# Reading a nanobody interface with signal peptidase I

The target was signal peptidase I from Herbaspirillum huttiense, possibly just one domain of it, and the binder was a nanobody (VHH).

Target sequence: MYLVKIDNSFRPQRGEVVAFKAPHGLMLPQFDGKIIAKLVAGVPGDRVLIKNDRAYVNGQFIGELILNGKLGKSPGAFDRDEIVPEGKLFVIGTLPRSYDGRYWGFLNQDVLIGHVTPLL

Starting design: QVQLVESGGGLVQAGGSLRLSCAASRRIPPQSRVAWFRQAPGKEREFVAKIVLRFGTTTYGDSVKGRFTISRDNAEYLVYLQMDSLKPEDTAVYYCAALEPEVDGTTVRYKYYWGQGTQVTVSS

The predicted pose of the binder on its target:
């Protein structure tokens, strides 16, 4: 069993799994209000590069973008080169077809309801 | 399926150093964490250190902070524990473990893999 904990000292690190309530206007509307878990891949100051449908954080390969067609978008539609802003996170799933920050951008930390802490 | 093998244990004088290695039988996905635990006779297993393979993010147990360093070799899929300033209370069997997260929507699963352990004995 994993603990989901919210406290004032919570500071997300790369590699942590976080839980949040999907905010209005960020994702496709069918996700609004749903409880979602994702892996933190980028924290404030990190460089997120998506080029030729390949995603990188600080030069580390994260994965390919393979949902463009399902989302009604052309190849390269999500290409970007951005710094994660203060107060925000870049989050991803662990599966190739994950619908995550590669497509909808950065998540405000204020919507986090906790993190999933493994016993390890 | 995945087997982890620890090596580098042995006998060392107090104040000395050892480097433990953790090797996997096959590639571990880079989002995984690798951790070291230790267990002395009659005691519960104690967390020592962990590292997230892709990002290099590290965490240490309070009893080893400042003396032990966990690191990785991404090309070889190896994880090391450098143990400096060893004390007799560091005597234990040291285990490496891997934790592979699967995150899909609201579902979070962790796959766990454990090594057989390597003995570290610190003499006074």
């Amino acid at each position: 069993m994993y603990l989901v904990k919210i406290d004032n000292s919570f500071r997300p690190q790369r590699g942590e799994v976080v839980a949040f309530k999907a905010p209005h206007g960020l994702m496709l509307p069918q996700f609004d209000g749903k409880i979602i878990a994702k892996l933190v891949a980028g924290v404030p100051g990190d460089r997120v590069l998506i080029k030729n449908d390949r995603a990188y954080v600080n030069g580390q390969f994260i994965g390919e973008l393979i949902l463009n067609g399902k989302l009604g978008k052309s190849p390269g539609a999500f290409d970007r080169d951005e710094i994660v802003p203060e107060g925000k996170l870049f989050v991803i799933g662990t599966l190739p077809r994950s619908y995550d920050g590669r497509y909808w951008g950065f998540l405000n930390q204020d919507v986090l309801i906790g993190h999933v802490t493994p016993l390890l | 399926q995945v087997q982890l093998v620890e090596s580098g244990g042995g006998l060392v004088q107090a104040g000395g150093s050892l480097r433990l290695s953790c090797a996997a039988s096959r590639r571990i996905p880079p989002q995984s964490r690798v951790a070291w635990f230790r267990q002395a006779p009659g005691k519960e297993r104690e967390f020592v250190a962990k590292i997230v393979l892709r990002f290099g993010t590290t965490t240490y147990g309070d009893s080893v902070k400042g003396r032990f360093t966990i690191s990785r070799d991404n090309a070889e899929y190896l994880v090391y524990l450098q143990m400096d300033s060893l004390k007799p209370e560091d005597t234990a069997v040291y285990y490496c473990a891997a934790l592979e997260p699967e995150v899909d929507g609201t579902t979070v699963r962790y796959k766990y893999y454990w090594g057989q352990g390597t003995q570290v004995t610190v003499s006074s």

Nothing here was made or tested in a lab; all structures and binding effects are predictions. Numbering runs sequentially along each chain rather than following an antibody scheme.

The starting nanobody leaned mainly on CDR2 and CDR3. In CDR2, F55 lay against the target's R14, G15, A41 and I62, flanked by hydrogen bonds from R54 and T57. CDR3 stretched from the target's T94 loop across A37 and V17 to its C-terminal residues. CDR1 and framework residue F37 added smaller contacts.

## Step 1: F55->H and G105->R

This pair was predicted to bind worse than the starting design. In CDR2, the smaller, more polar histidine kept no steady hold on the patch F55 had covered, and the pose shifted. In CDR3, R105 retained glycine's backbone hydrogen bond with the target's A37 but added nothing. Losing the phenyl ring was a plausible cause, though the substitutions were not separated.

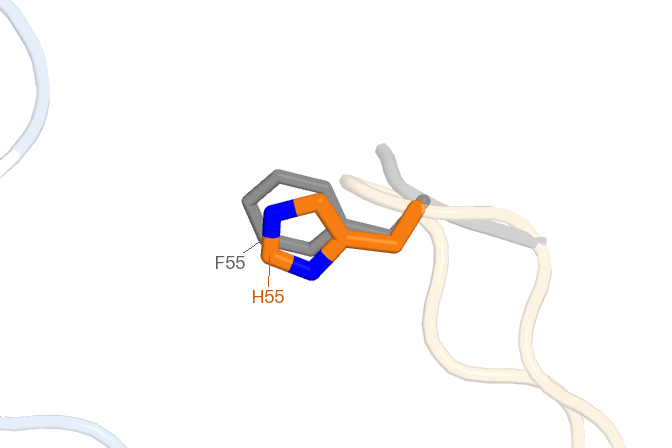
F55->H with the old binder laid onto the new pose, old side chain gray and new orange; target residues, blue in close-ups, are too distant to be drawn. The close-ups each come from a single predicted structure, whose polar contacts are dashed; the text counts only contacts that most of the models share.

## Step 2: K50->Y and V103->Y

Predicted affinity fell sharply, and no reliable pose emerged. K50 in CDR2 had only grazed the target's L120, whereas V103 in CDR3 had nestled among its V17, A37, K38 and T94. Tyrosine may have been too bulky for that space, but either substitution could have been responsible.

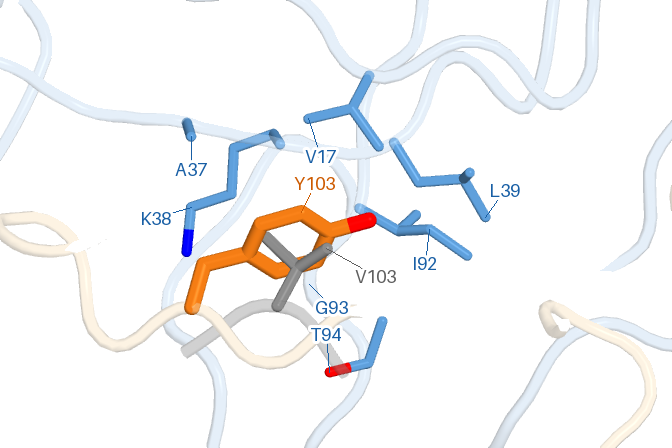
V103->Y among target residues including V17, A37, K38 and T94.

## Step 3: F55->L and T106->M

The variant was predicted to bind far worse, again without a trustworthy pose. Leucine kept position 55 hydrophobic but lacked the ring's broad face. Methionine lengthened a CDR3 side chain that had merely brushed the target's I35 and I36. With no pose to inspect, the cause remained uncertain.

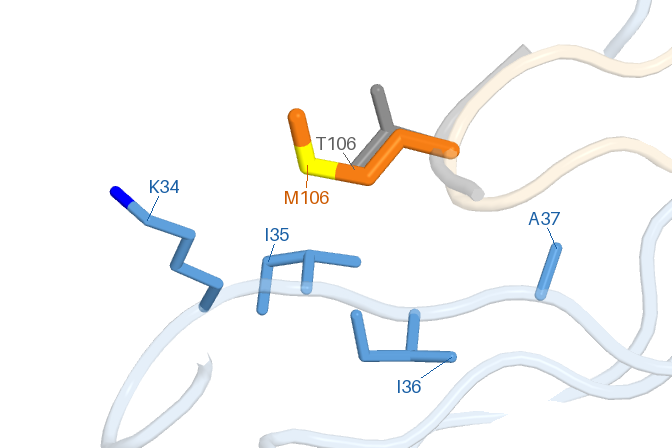
T106->M beside the target's K34, I35, I36 and A37.

## Step 4: T57->L and Y110->I

Predicted affinity fell. In CDR2, L57 touched the target's Q13 but had no hydroxyl to maintain threonine's hydrogen bond to the R14 backbone. In CDR3, I110 kept tyrosine's contacts with the target's Y2 and P118 but no longer reached V116. Both losses could have mattered, and the starting sequence remained the working design.

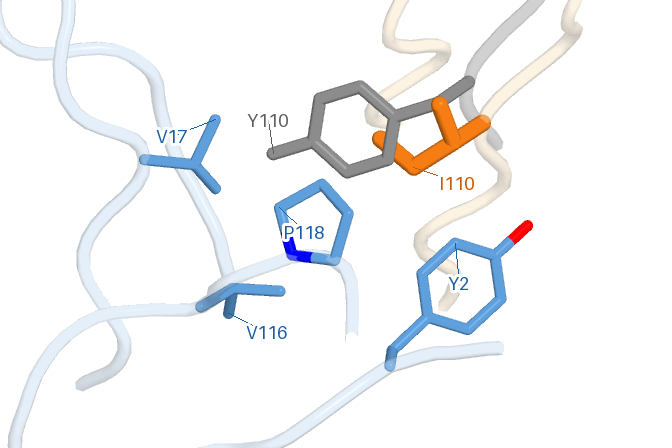
Y110->I near the target's Y2, V17, V116 and P118.

## Step 5: G105->D and Y110->W

Together these were predicted to bind far better, and they entered the working design. D105 preserved the backbone bond with the target's A37 while adding a salt bridge to K38 and contact with F31. W110 spread over the target's V17, T117 and P118, where tyrosine had met Y2, V116 and P118. An acid beside a lysine and a larger ring on a mostly nonpolar surface both made chemical sense, so neither could take sole credit.

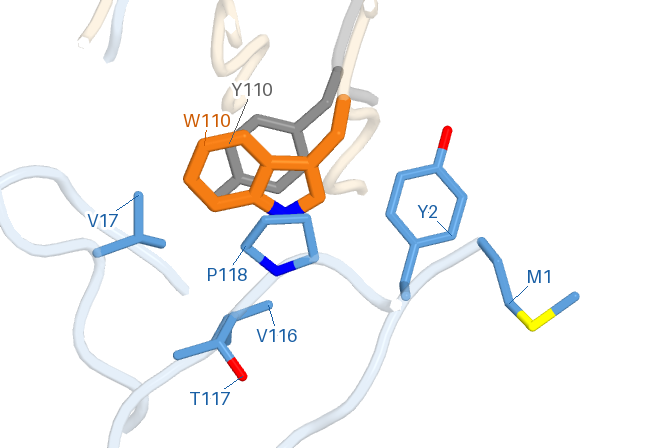
Y110->W with the target's M1, Y2, V17, V116, T117 and P118.

## Step 6: T106->A and Y112->D

Predicted affinity was essentially unchanged, so the working design stayed. In CDR3, A106 gave up threonine's contact with the target's F31. D112 lost tyrosine's packing against the target's P118 and L120 and its hydrogen bond to the L119 backbone. Framework residue W114 moved against L120, perhaps compensating. Neither original side chain appeared essential.

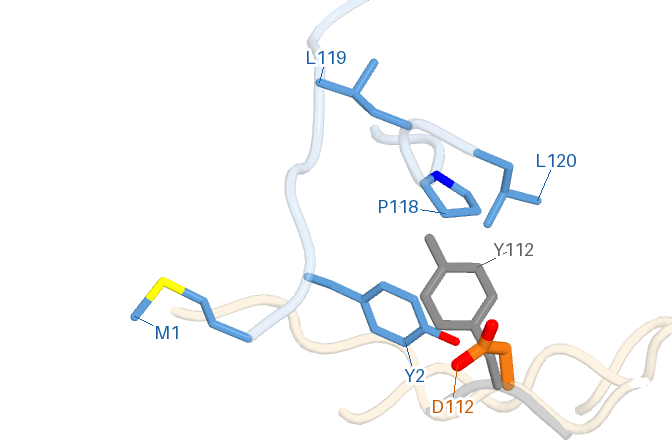
Y112->D near the target's P118, L119 and L120.

## Step 7: F55->D

On its own, this substitution was predicted to bind far worse. Aspartate made no lasting contact where the ring had sat, the pose shifted, and the binder's R33 and V52 lost their hold on the target's G15. A new salt bridge from R54 to the target's E16 did not make up for it. Since histidine and leucine had also appeared in weaker variants, this site seemed to need a broad, nonpolar ring.

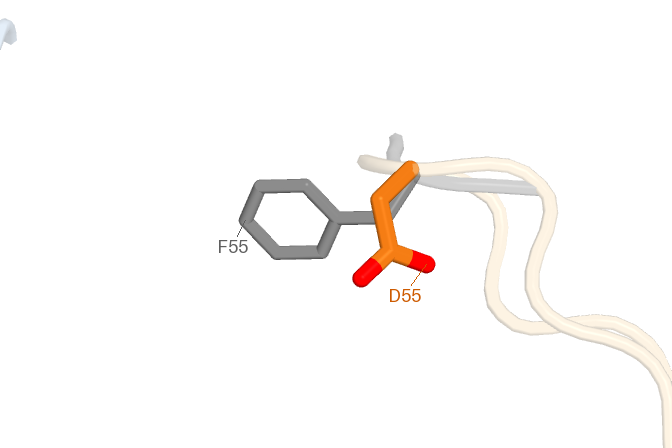
F55->D with the old binder laid onto the new pose, and no target residue close enough to draw.

## Step 8: R33->Y and F55->D

A large drop in predicted affinity followed. In CDR1, Y33 traded arginine's hydrogen bond to the target's G15 backbone for packing against P118 and L120. D55 again found no stable partner, and the pose shifted. Because F55->D alone had produced a large drop, this said little about the tyrosine.

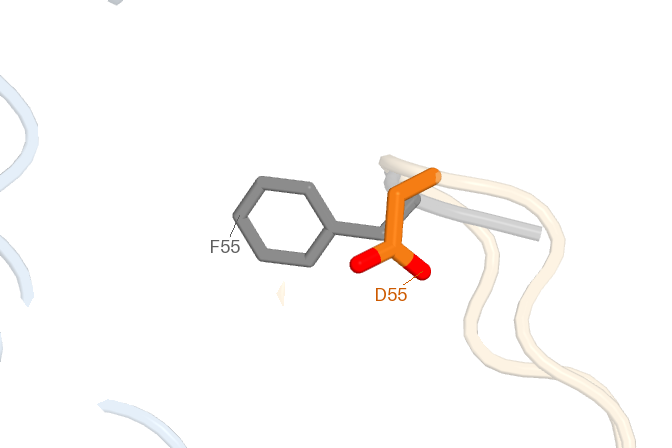
F55->D with the old binder overlaid on the new pose, again with no target residue near enough to show.

## Step 9: R33->Y

This single change was predicted to bind better and was carried forward. Arginine's hydrogen bond to the target's G15 backbone disappeared, and tyrosine only skimmed P118, so the contacts did not explain the gain. The result did suggest that D55 had driven the previous step's loss.

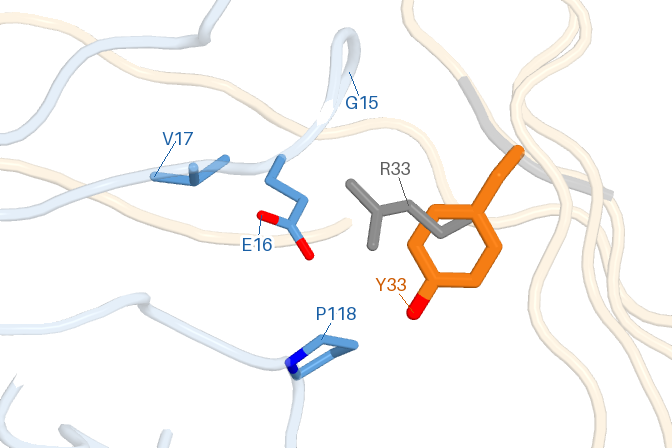
R33->Y near the target's G15, E16, V17 and P118.

## Step 10: W110->L

Predicted affinity fell steeply. Tryptophan had covered the target's V17, V116, T117 and P118, whereas leucine reached only M1 and P118. The binder's D105 and T106 also slipped off the target's F31. Hydrophobicity alone was apparently insufficient: this surface seemed to favor a large aromatic, consistent with the isoleucine result in step 4.

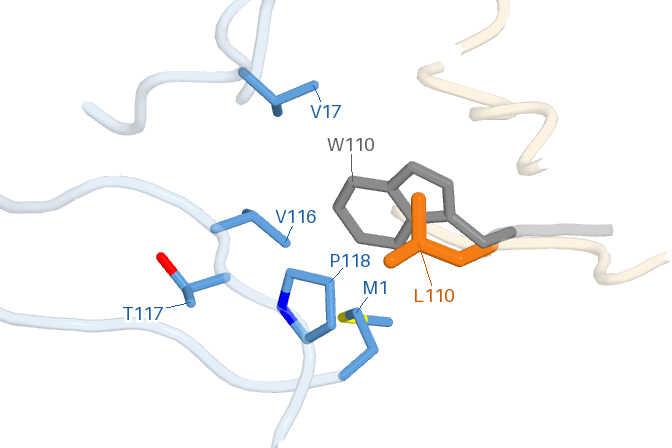
W110->L with the target's M1, V17, V116, T117 and P118.

## Step 11: V52->T and D105->L

The result was predicted to bind worse. In CDR2, T52 rested on the target's G15 just as valine had. L105 kept the F31 contact and A37 backbone bond but could not form the salt bridge with the target's K38, and V103 lost a backbone bond to the target's T94. The missing charge was the likelier cause, although it was not tested alone.

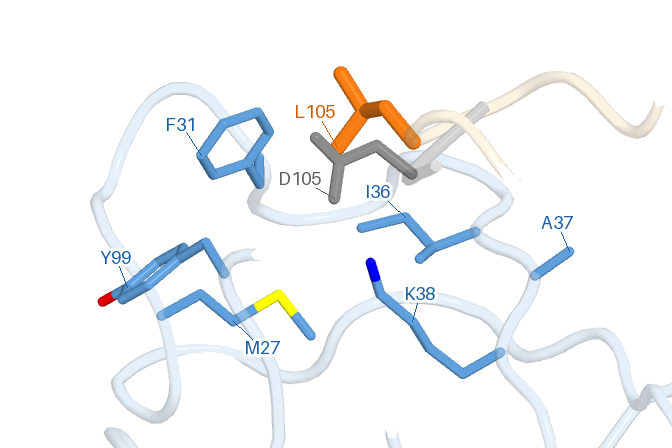
D105->L among target residues including F31, A37, K38 and Y99.

## Step 12: R54->F

Here predicted affinity fell. Phenylalanine lay along the target's Q60, F61 and I62, but the hydrogen bonds from position 54 to Q60 and the F61 backbone were gone. This stretch of strand seemed to reward a polar partner more than extra hydrophobic packing.

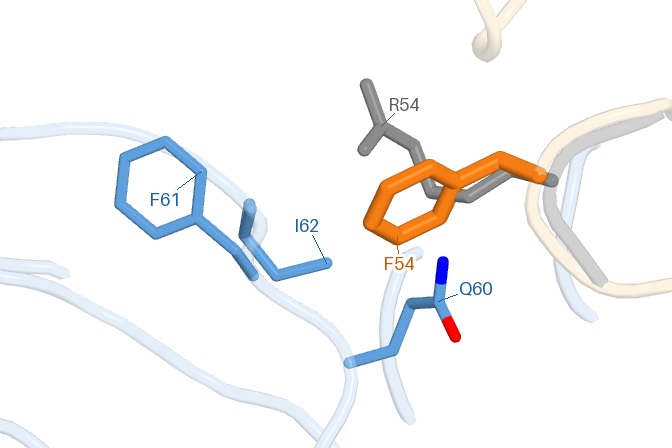
R54->F against the target's Q60, F61 and I62.

## Step 13: D105->L and V108->L

These substitutions were predicted to bind far worse. L105 still touched the target's F31 but lost both the K38 salt bridge and the A37 backbone bond. Nearby in CDR3, L108 met the target's V4 and V116 instead of V17 and V116. Both variants lacking D105's acid had now declined, which supported its importance while leaving L108's share unclear.

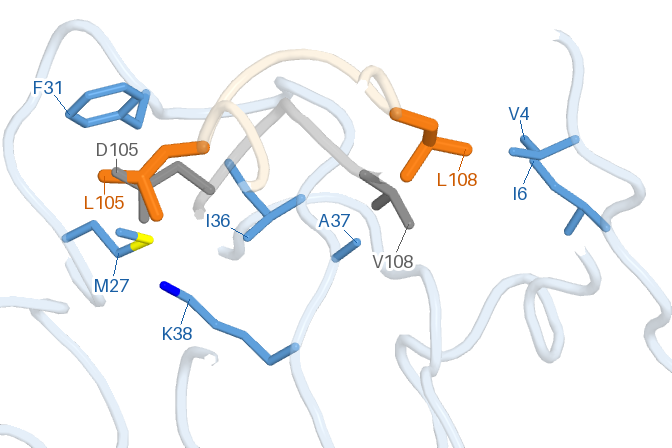
D105->L and V108->L with target residues including V4, F31, A37 and K38.

## Step 14: T57->P

Proline brought a large fall in predicted affinity. Threonine had touched the target's Q13 and hydrogen-bonded to the R14 backbone, while proline scarcely reached R14. Like leucine in step 4, it lacked the hydroxyl, and its rigid backbone may also have distorted CDR2.

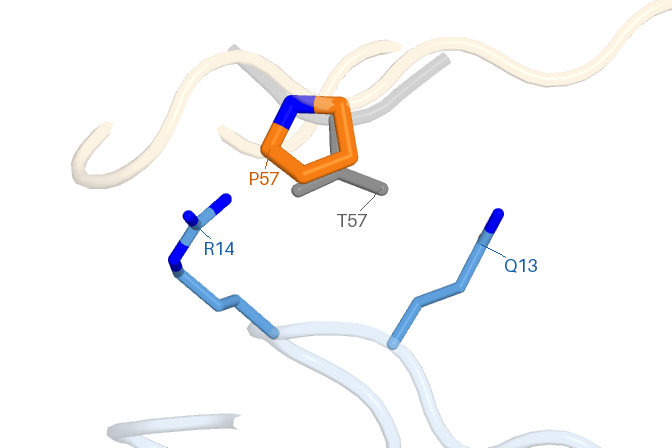
T57->P beside the target's Q13 and R14.

## Step 15: V108->L and Y112->I

Predicted affinity rose, and both substitutions joined the working design. L108 moved from valine's place on the target's V17 and V116 to A37. I112 only grazed the target's L120, giving up tyrosine's packing and hydrogen bond. Elsewhere in CDR3, V103 lost packing contacts but gained a backbone bond with the target's L95, and P101 gained one to T94. That resettling may explain the gain, though neither substitution was isolated. With D105 present, leucine at 108 was at least tolerated.

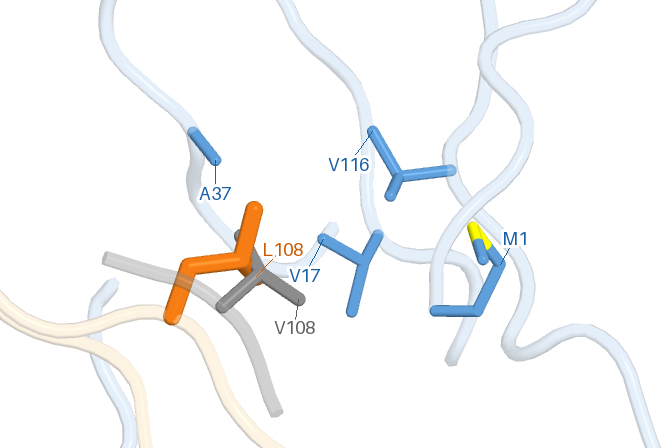
V108->L near the target's M1, V17, A37 and V116.

## What this target wants

The best design overall carried R33->Y, G105->D, V108->L, Y110->W and Y112->I. It had a confidently modelled interface and was predicted to bind far better than the start.

Final design: QVQLVESGGGLVQAGGSLRLSCAASRRIPPQSYVAWFRQAPGKEREFVAKIVLRFGTTTYGDSVKGRFTISRDNAEYLVYLQMDSLKPEDTAVYYCAALEPEVDDTTLRWKIYWGQGTQVTVSS

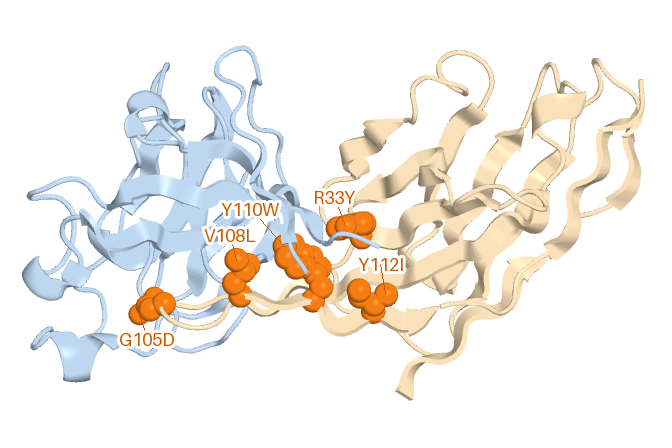
The whole final complex, target pale blue and binder pale orange, with side chains that differ from the start as orange spheres.

In CDR2, the predictions favored phenylalanine at 55 over the target's R14, G15 and A41, flanked by hydrogen-bonding R54 and T57. In CDR3, they favored an acid at 105 facing the target's K38 and tryptophan at 110 across its V17 and V116 to P118. Compact V103 bonded through its backbone to the target's T94 and L95.

Tyrosine at 33 was favored for unclear reasons, L108 and I112 were supported only as a pair, and positions 106 and 112 looked flexible. The predictions argued against smaller or charged replacements at 55, aliphatic residues at 110, removing the acid at 105, and sacrificing the hydrogen bonds at 54 or 57. More tentatively, they also argued against a bulky ring at 103.